# Shaping a minibinder for ribosomal protein L27

Target, 60S ribosomal protein L27 from Dreissena polymorpha: MGKFMKSGKVVLVLGGRFAGRKAVIVKNYDEGTSDKPYGHALVAGIERYPRRVTRSMGKKKIKQKSKVKPFIRVYNYNHLMPTRYSIDVVLDKGAVNKEVFKDPARKRKAKREVKAKFEERYKSGKNKWFFQKLRF

Starting binder, 75 residues: ESEEERFRRRFIRFAIYLLAANLLYPENEEEYKKDFREYLKYQGLSEEEIEEIFKKAKKEKKKMKAEEEKELLEQ

Folding the sequences together gives this model.
Amino acid sequence: MGKFMKSGKVVLVLGGRFAGRKAVIVKNYDEGTSDKPYGHALVAGIERYPRRVTRSMGKKKIKQKSKVKPFIRVYNYNHLMPTRYSIDVVLDKGAVNKEVFKDPARKRKAKREVKAKFEERYKSGKNKWFFQKLRF
Amino acid sequence: ESEEERFRRRFIRFAIYLLAANLLYPENEEEYKKDFREYLKYQGLSEEEIEEIFKKAKKEKKKMKAEEEKELLEQ
């Protein structure tokens, strides 16, 4: 399973609140951990996708439509489906890790880091498929 | 229907749509198909289930292309 779930891989979430959402693997745990003795991954995904922007839009409108609402979750591999895509977004591993779930303030900081990186990537026009919502 | 059966049905639905979406562009299509088939086997799907997923994904891909072309004409 780790072959399909490497860091940077774009995956589809299969269950829970974010079923159908795209996410990127931040850290994979192929052998599990003591508290989760199964293959699982920390992911950063998109809860609310950015809207289409055009060259005719003003700077304020582009900023508003480019906003991304992220999520950070841990999923069992059985709840993740690999896509053909990978992205090389660099996330601060000191800020975006499993320890964020122990402290709401750390989780908020981690979400701000993910949000900033995703929005920067979207505005640059890279990884367009990642920022497009799949319809089911 | 059990919770397990409901999850399996959702899994298959997502597999069909994701495979269709990822095959809209032919680049490295055969390598991706091979990897995705391997993933499905690892998840415990039978050869019959896998072949049905691929068959339905091909049909869904055609629908996706047709819808995309229709939207372009309506610009």

The binder's first two helices and their connecting loop cover a largely nonpolar target patch around Leu12, Leu14, Met81 and Phe136, flanked by Arg84 and the target's N-terminus. All structures, and all judgments of whether binding rises, falls or holds, are computed rather than measured. Each design mutates the incumbent, the best binder so far.

## 1. F11P/E27L/E29V

Binder Phe11 packs against target Leu14 and Met81. Glu27 makes a backbone hydrogen bond to target Arg84, which Glu29 grazes. With these mutations, much predicted affinity is lost. The pose shifts, Pro11 meets target Leu14, Asn78 and His79, and positions 27 and 29 disengage. Proline may distort helix 1, although the mutations cannot be separated.

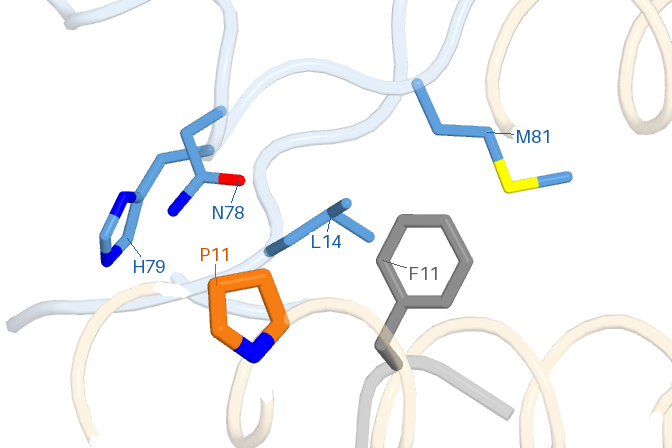
F11P beside target Leu14, Asn78, His79 and Met81, with the old side chain gray, the new one orange and target residues blue. Throughout, dashed lines are the polar contacts of just the one model drawn; the discussion ignores those that don't recur across predictions.

## 2. N22L/F36G/E38Y

Binder Asn22 hydrogen-bonds with target Arg84, Phe36 rests on target Met81, and Glu38 forms a salt bridge with target Lys3. These mutations should make binding far weaker. No reliable pose emerges, perhaps because polar, nonpolar and charged contacts are disturbed together.

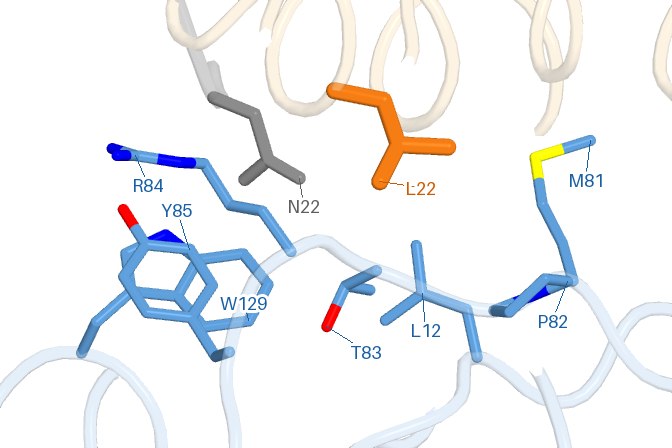
N22L near target Thr83, Arg84 and Tyr85.

## 3. F36M

Here only Phe36, on target Met81, changes. The mutation is likely very detrimental to binding. Met36 merely brushes target Pro82, suggesting that a flexible nonpolar chain cannot replace the ring's broad face.

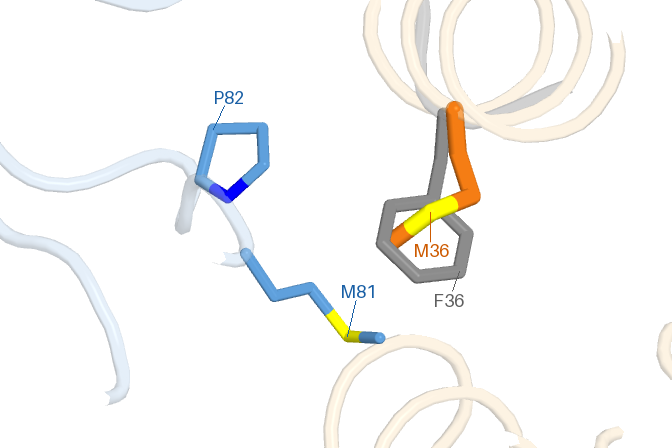
F36M with target Met81 and Pro82.

## 4. Y32F

Binder Tyr32 lies against target Arg84. There is reason to expect that removing its hydroxyl makes binding much weaker. Phe32 still packs on target Thr83 and Arg84, while binder Phe7 loses target His79. The hydroxyl appears to matter, though these contacts hardly explain so large a loss.

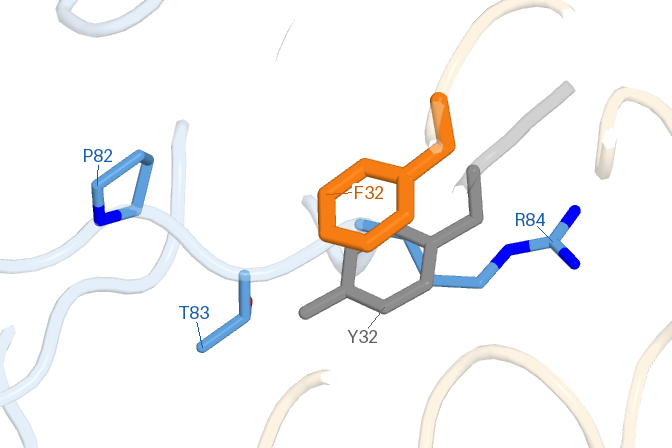
Y32F with target Pro82, Thr83 and Arg84.

## 5. F14G

Binder Phe14 reaches target Leu12, Leu14, Ala19, Gly20, Met81 and Phe136. As a result of F14G, predicted affinity drops sharply. Glycine retains only glancing contacts, probably leaving a cavity and loosening the helix.

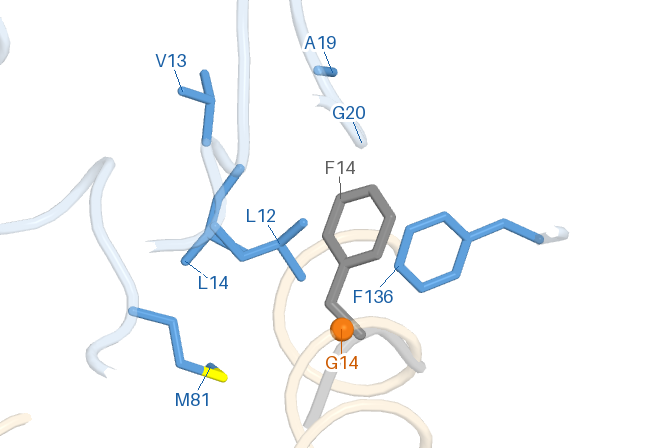
F14G among target Leu12, Leu14, Ala19, Gly20, Met81 and Phe136.

## 6. Y17E/L18E/D35A

Binder Tyr17 packs on target Arg135 and Phe136, Leu18 nestles among target Leu12, Met81, Thr83 and Trp129, and Asp35 skims target Lys3 and Phe4. Adding these mutations should weaken binding greatly. The complex has no dependable pose; burying a charge at position 18 is one plausible cause.

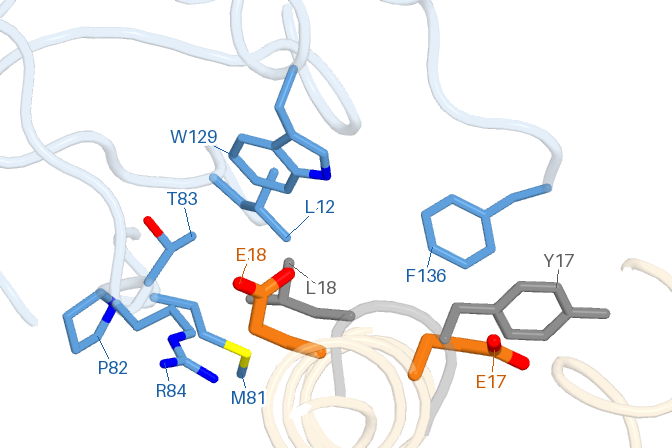
L18E and Y17E near target Leu12, Met81, Trp129 and Phe136.

## 7. Q43S

Binder Gln43 touches target Met1. Q43S is likely neutral for binding. Serine scarcely reaches Met1, and binder Phe7 loses target Leu14, so both contacts seem dispensable. The incumbent stays.

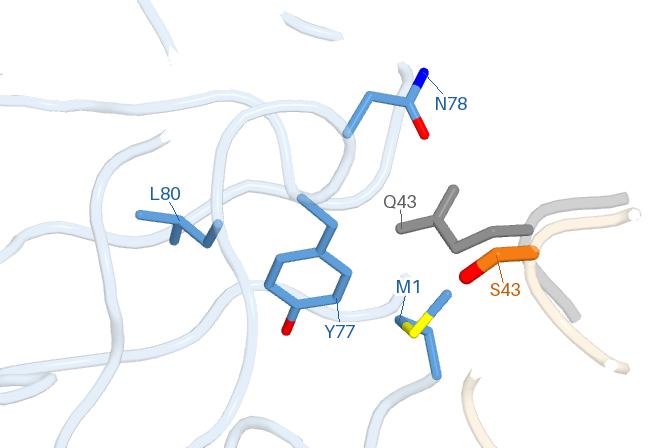
Q43S with target Met1, Tyr77, Asn78 and Leu80.

## 8. R13K/L18Q/E29N

Binder Arg13 and Glu29 graze target Phe136 and Arg84 respectively, while Leu18 fills its nonpolar niche. We can expect far weaker binding. Lys13 packs on Phe136 and Asn29 stays peripheral. Gln18 hydrogen-bonds to the backbone of target Pro82 but loses target Trp129, and binder Tyr25 loses its bond to Arg84. The new bond may not repay burying an amide.

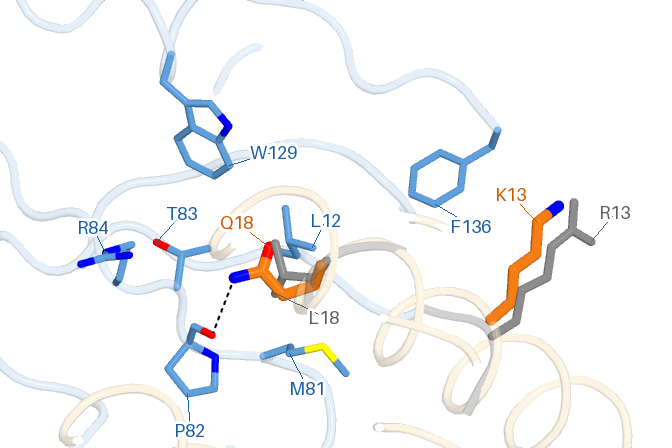
L18Q and R13K near target Pro82, Trp129 and Phe136.

## 9. R10Y/L18Q/N22D

Binder Arg10 brushes target Leu14, Gly15 and Ala19; Leu18 occupies its niche and Asn22 bonds to target Arg84. Much predicted affinity is lost, and no trustworthy pose results. Besides making position 18 polar again, this design removes the side-chain hydrogen-bond donor at 22. Either could contribute.

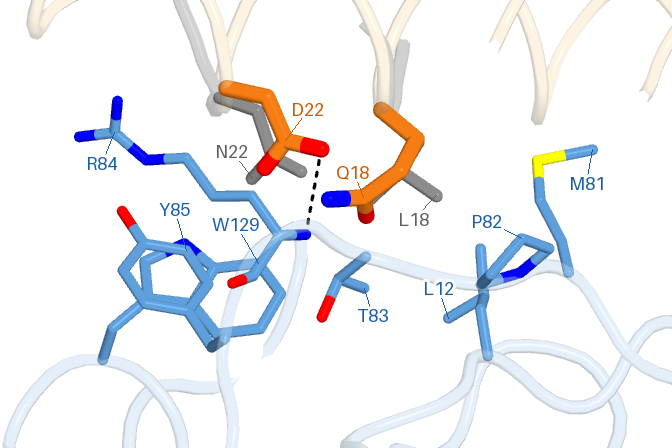
L18Q and N22D near target Met81, Arg84 and Trp129.

## 10. R10P/N22S/F36Y

These mutations replace peripheral Arg10, Asn22 on target Arg84, and Phe36 on target Met81. They should make binding weaker. Pro10 has no stable contact, Tyr36 only grazes Met81, and binder Phe7 disengages. Ser22 keeps the bond made by its own backbone but loses the one to Arg84's backbone, perhaps being too short.

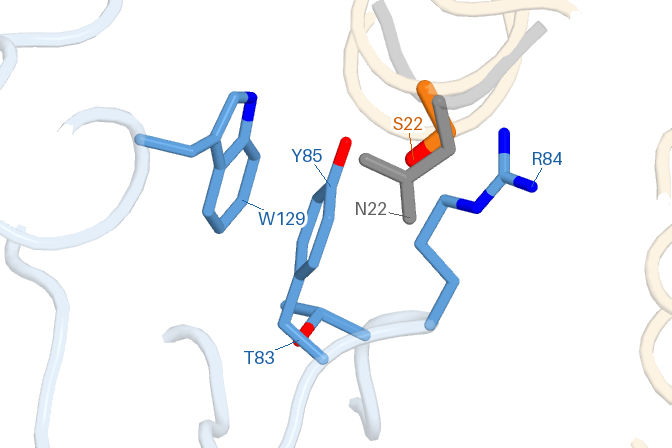
N22S with target Thr83, Arg84, Tyr85 and Trp129.

## 11. A15M/F36S/Y42W

Binder Ala15 and Phe36 both touch target Met81, and Tyr42 touches target Met1. The combination is likely very detrimental to binding. No convincing pose is found. Crowding at 15 or losing the ring at 36 could be responsible, and tryptophan's own effect cannot be read.

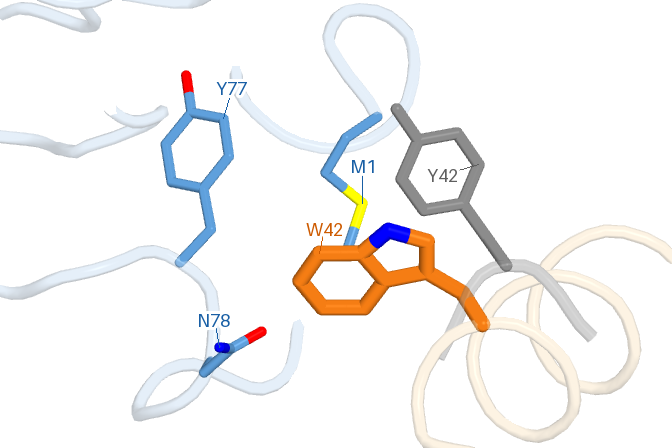
Y42W with target Met1, Tyr77 and Asn78.

## 12. N22R/Y32F/D35H

Binder Asn22 and Tyr32 contact target Arg84, while Asp35 skims target Lys3 and Phe4. There is reason to expect much weaker binding. The pose is uncertain. Y32F is already costly alone, and Arg22 may add repulsion from Arg84.

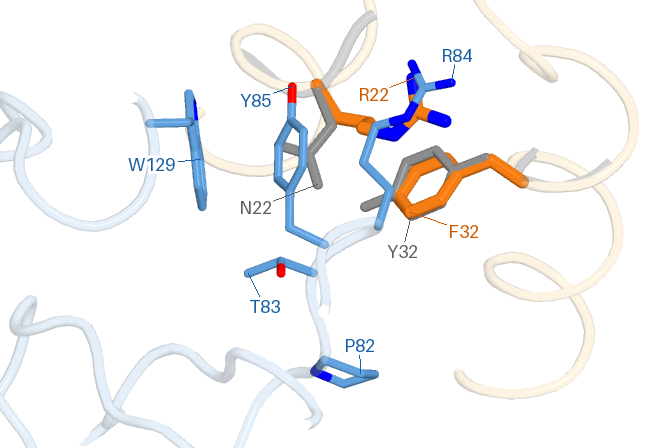
N22R and Y32F, overlaid on the earlier design's pose, near target Pro82, Thr83 and Arg84.

## 13. D35M

Binder Asp35, at the edge of target Lys3 and Phe4, now changes alone. Predicted affinity is gained, and this design becomes the incumbent. Met35 packs against target Phe4 and Pro82, nonpolar partners that plausibly prefer it to a carboxylate. Binder Tyr17 and Tyr32 also gain hydrogen bonds to the backbones of target Arg135 and Pro82 respectively, the latter suggesting a role for Tyr32's hydroxyl.

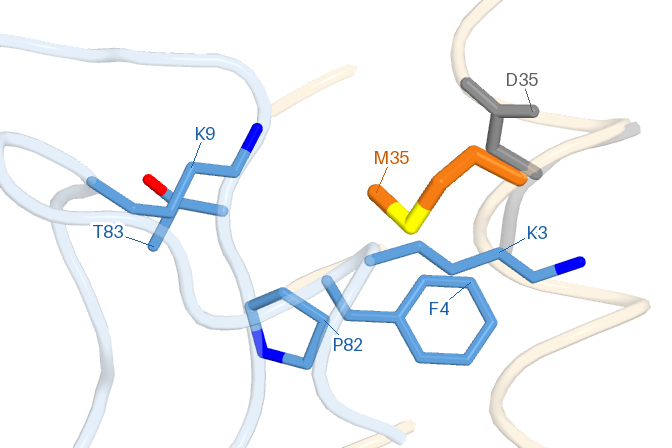
D35M with target Lys3, Phe4 and Pro82.

## 14. F14I/F36I/Y39D

Binder Phe14, Phe36 and Tyr39 all contact target Met81. Tyr39 also packs on target Met1, Phe4 and Pro82 and hydrogen-bonds to the backbone of target Leu80. These mutations should make binding far weaker. No credible pose remains, probably because the aromatic shell around Met81 is dismantled.

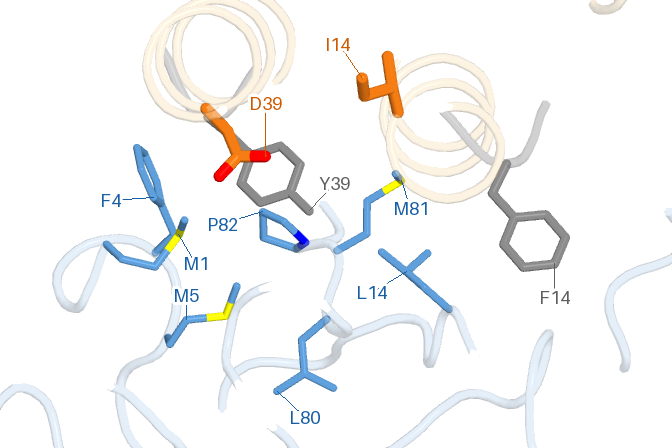
F14I and Y39D, overlaid on the earlier design's pose, near target Phe4, Leu14, Leu80 and Met81.

## 15. F7I

In the incumbent, binder Phe7 packs on target His79. F7I is likely detrimental to binding. Ile7 makes no lasting contact, apparently lacking the ring's reach.

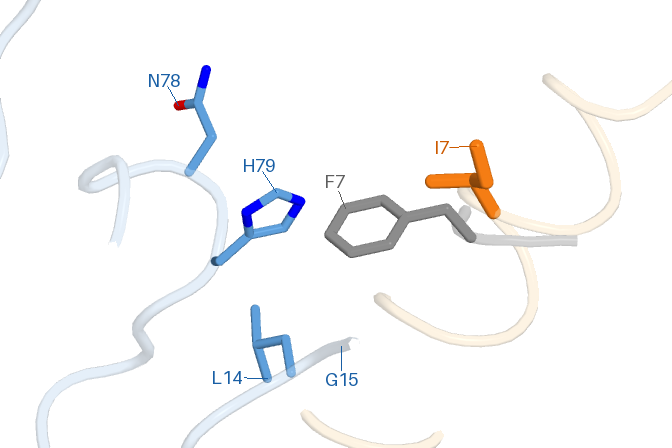
F7I with target Leu14, Gly15, Asn78 and His79.

## 16. F7I/Y17K/Y42W

Binder Phe7 touches target His79, and Tyr17 lies along target Leu134, Arg135 and Phe136, bonding to Arg135's backbone. Tyr42 now rests on target Lys3 and Phe4. There is reason to expect stronger binding, and all three mutations join D35M in the new incumbent.

Ile7 again has no stable partner, and Lys17 keeps only Phe136. Trp42 covers target Met1, Tyr77 and Asn78. Binder Tyr39 and Gln43 leave Met1, the first now packing on target Leu80 and the second bonding to Asn78's backbone, while binder Leu18 gains Leu134. Since F7I alone is unfavorable, the gain presumably involves Y17K, Y42W or their interplay. The larger indole is an attractive explanation, but no design isolates it.

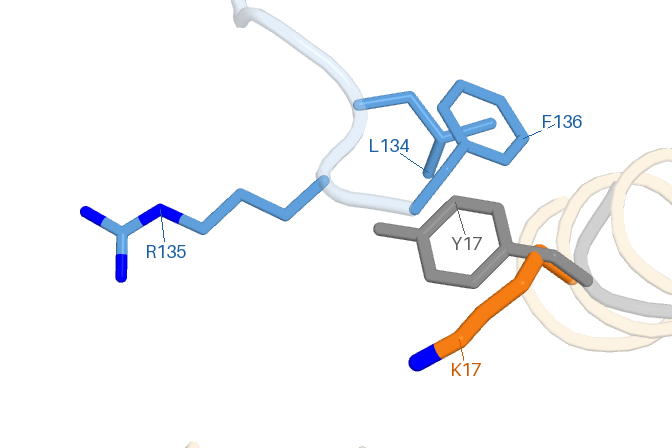
Y17K with target Leu134, Arg135 and Phe136.

## 17. N28G

Binder Asn28, in the loop, grazes target Arg84. With N28G, predicted affinity is neither gained nor lost. Glycine grazes Arg84 too, so this side chain seems to add little. The incumbent stays.

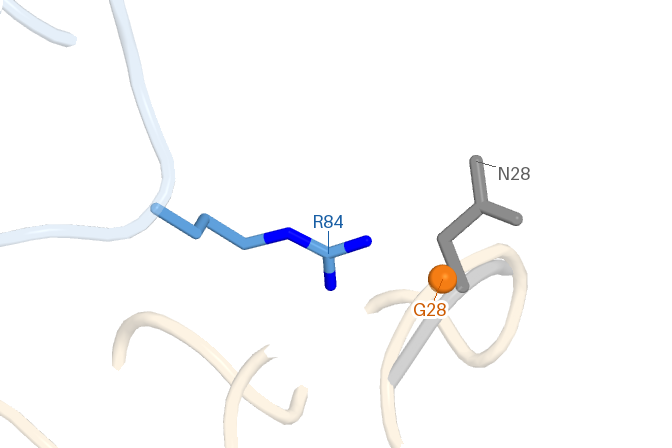
N28G beside target Arg84.

## What this target wants

The best binder is design 16, F7I/Y17K/D35M/Y42W, with a confidently modelled interface and better predicted binding than the start.

Final sequence: ESEEERIRRRFIRFAIKLLAANLLYPENEEEYKKMFREYLKWQGLSEEEIEEIFKKAKKEKKKMKAEEEKELLEQ

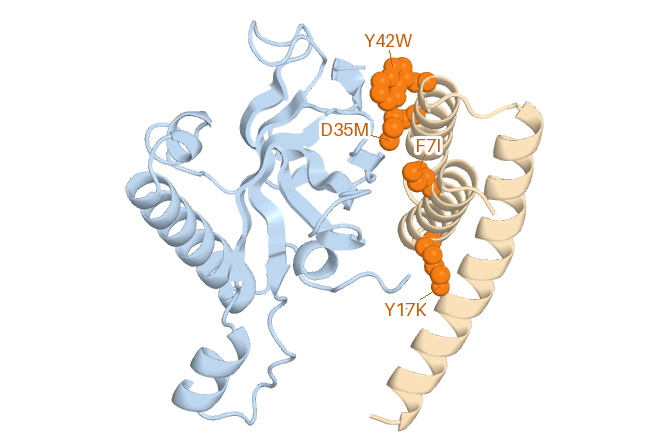
The final complex, target pale blue and binder pale orange, with side chains that differ from the start as orange spheres.

The predictions favor a nonpolar core around target Met81, built from binder Phe11, Phe14, Ala15, Leu18, Phe36 and Tyr39. The evidence is most direct for the rings at 14 and 36, since the others change only in combinations. Beside this core, they favor methionine at 35 against target Phe4 and Pro82, and tyrosine over phenylalanine at 32.

At the rim, the favored design holds target Arg84 through Asn22 and the loop backbone at 25 and 27, and pairs Glu38 with target Lys3. Trp42 and Lys17 are supported only jointly, and Ile7 is no asset alone. Positions 28 and 43 tolerate the smaller residues tried.

The predictions argue against stripping core rings and, less directly, against polar residues at 18, replacing Asn22, and proline within helix 1.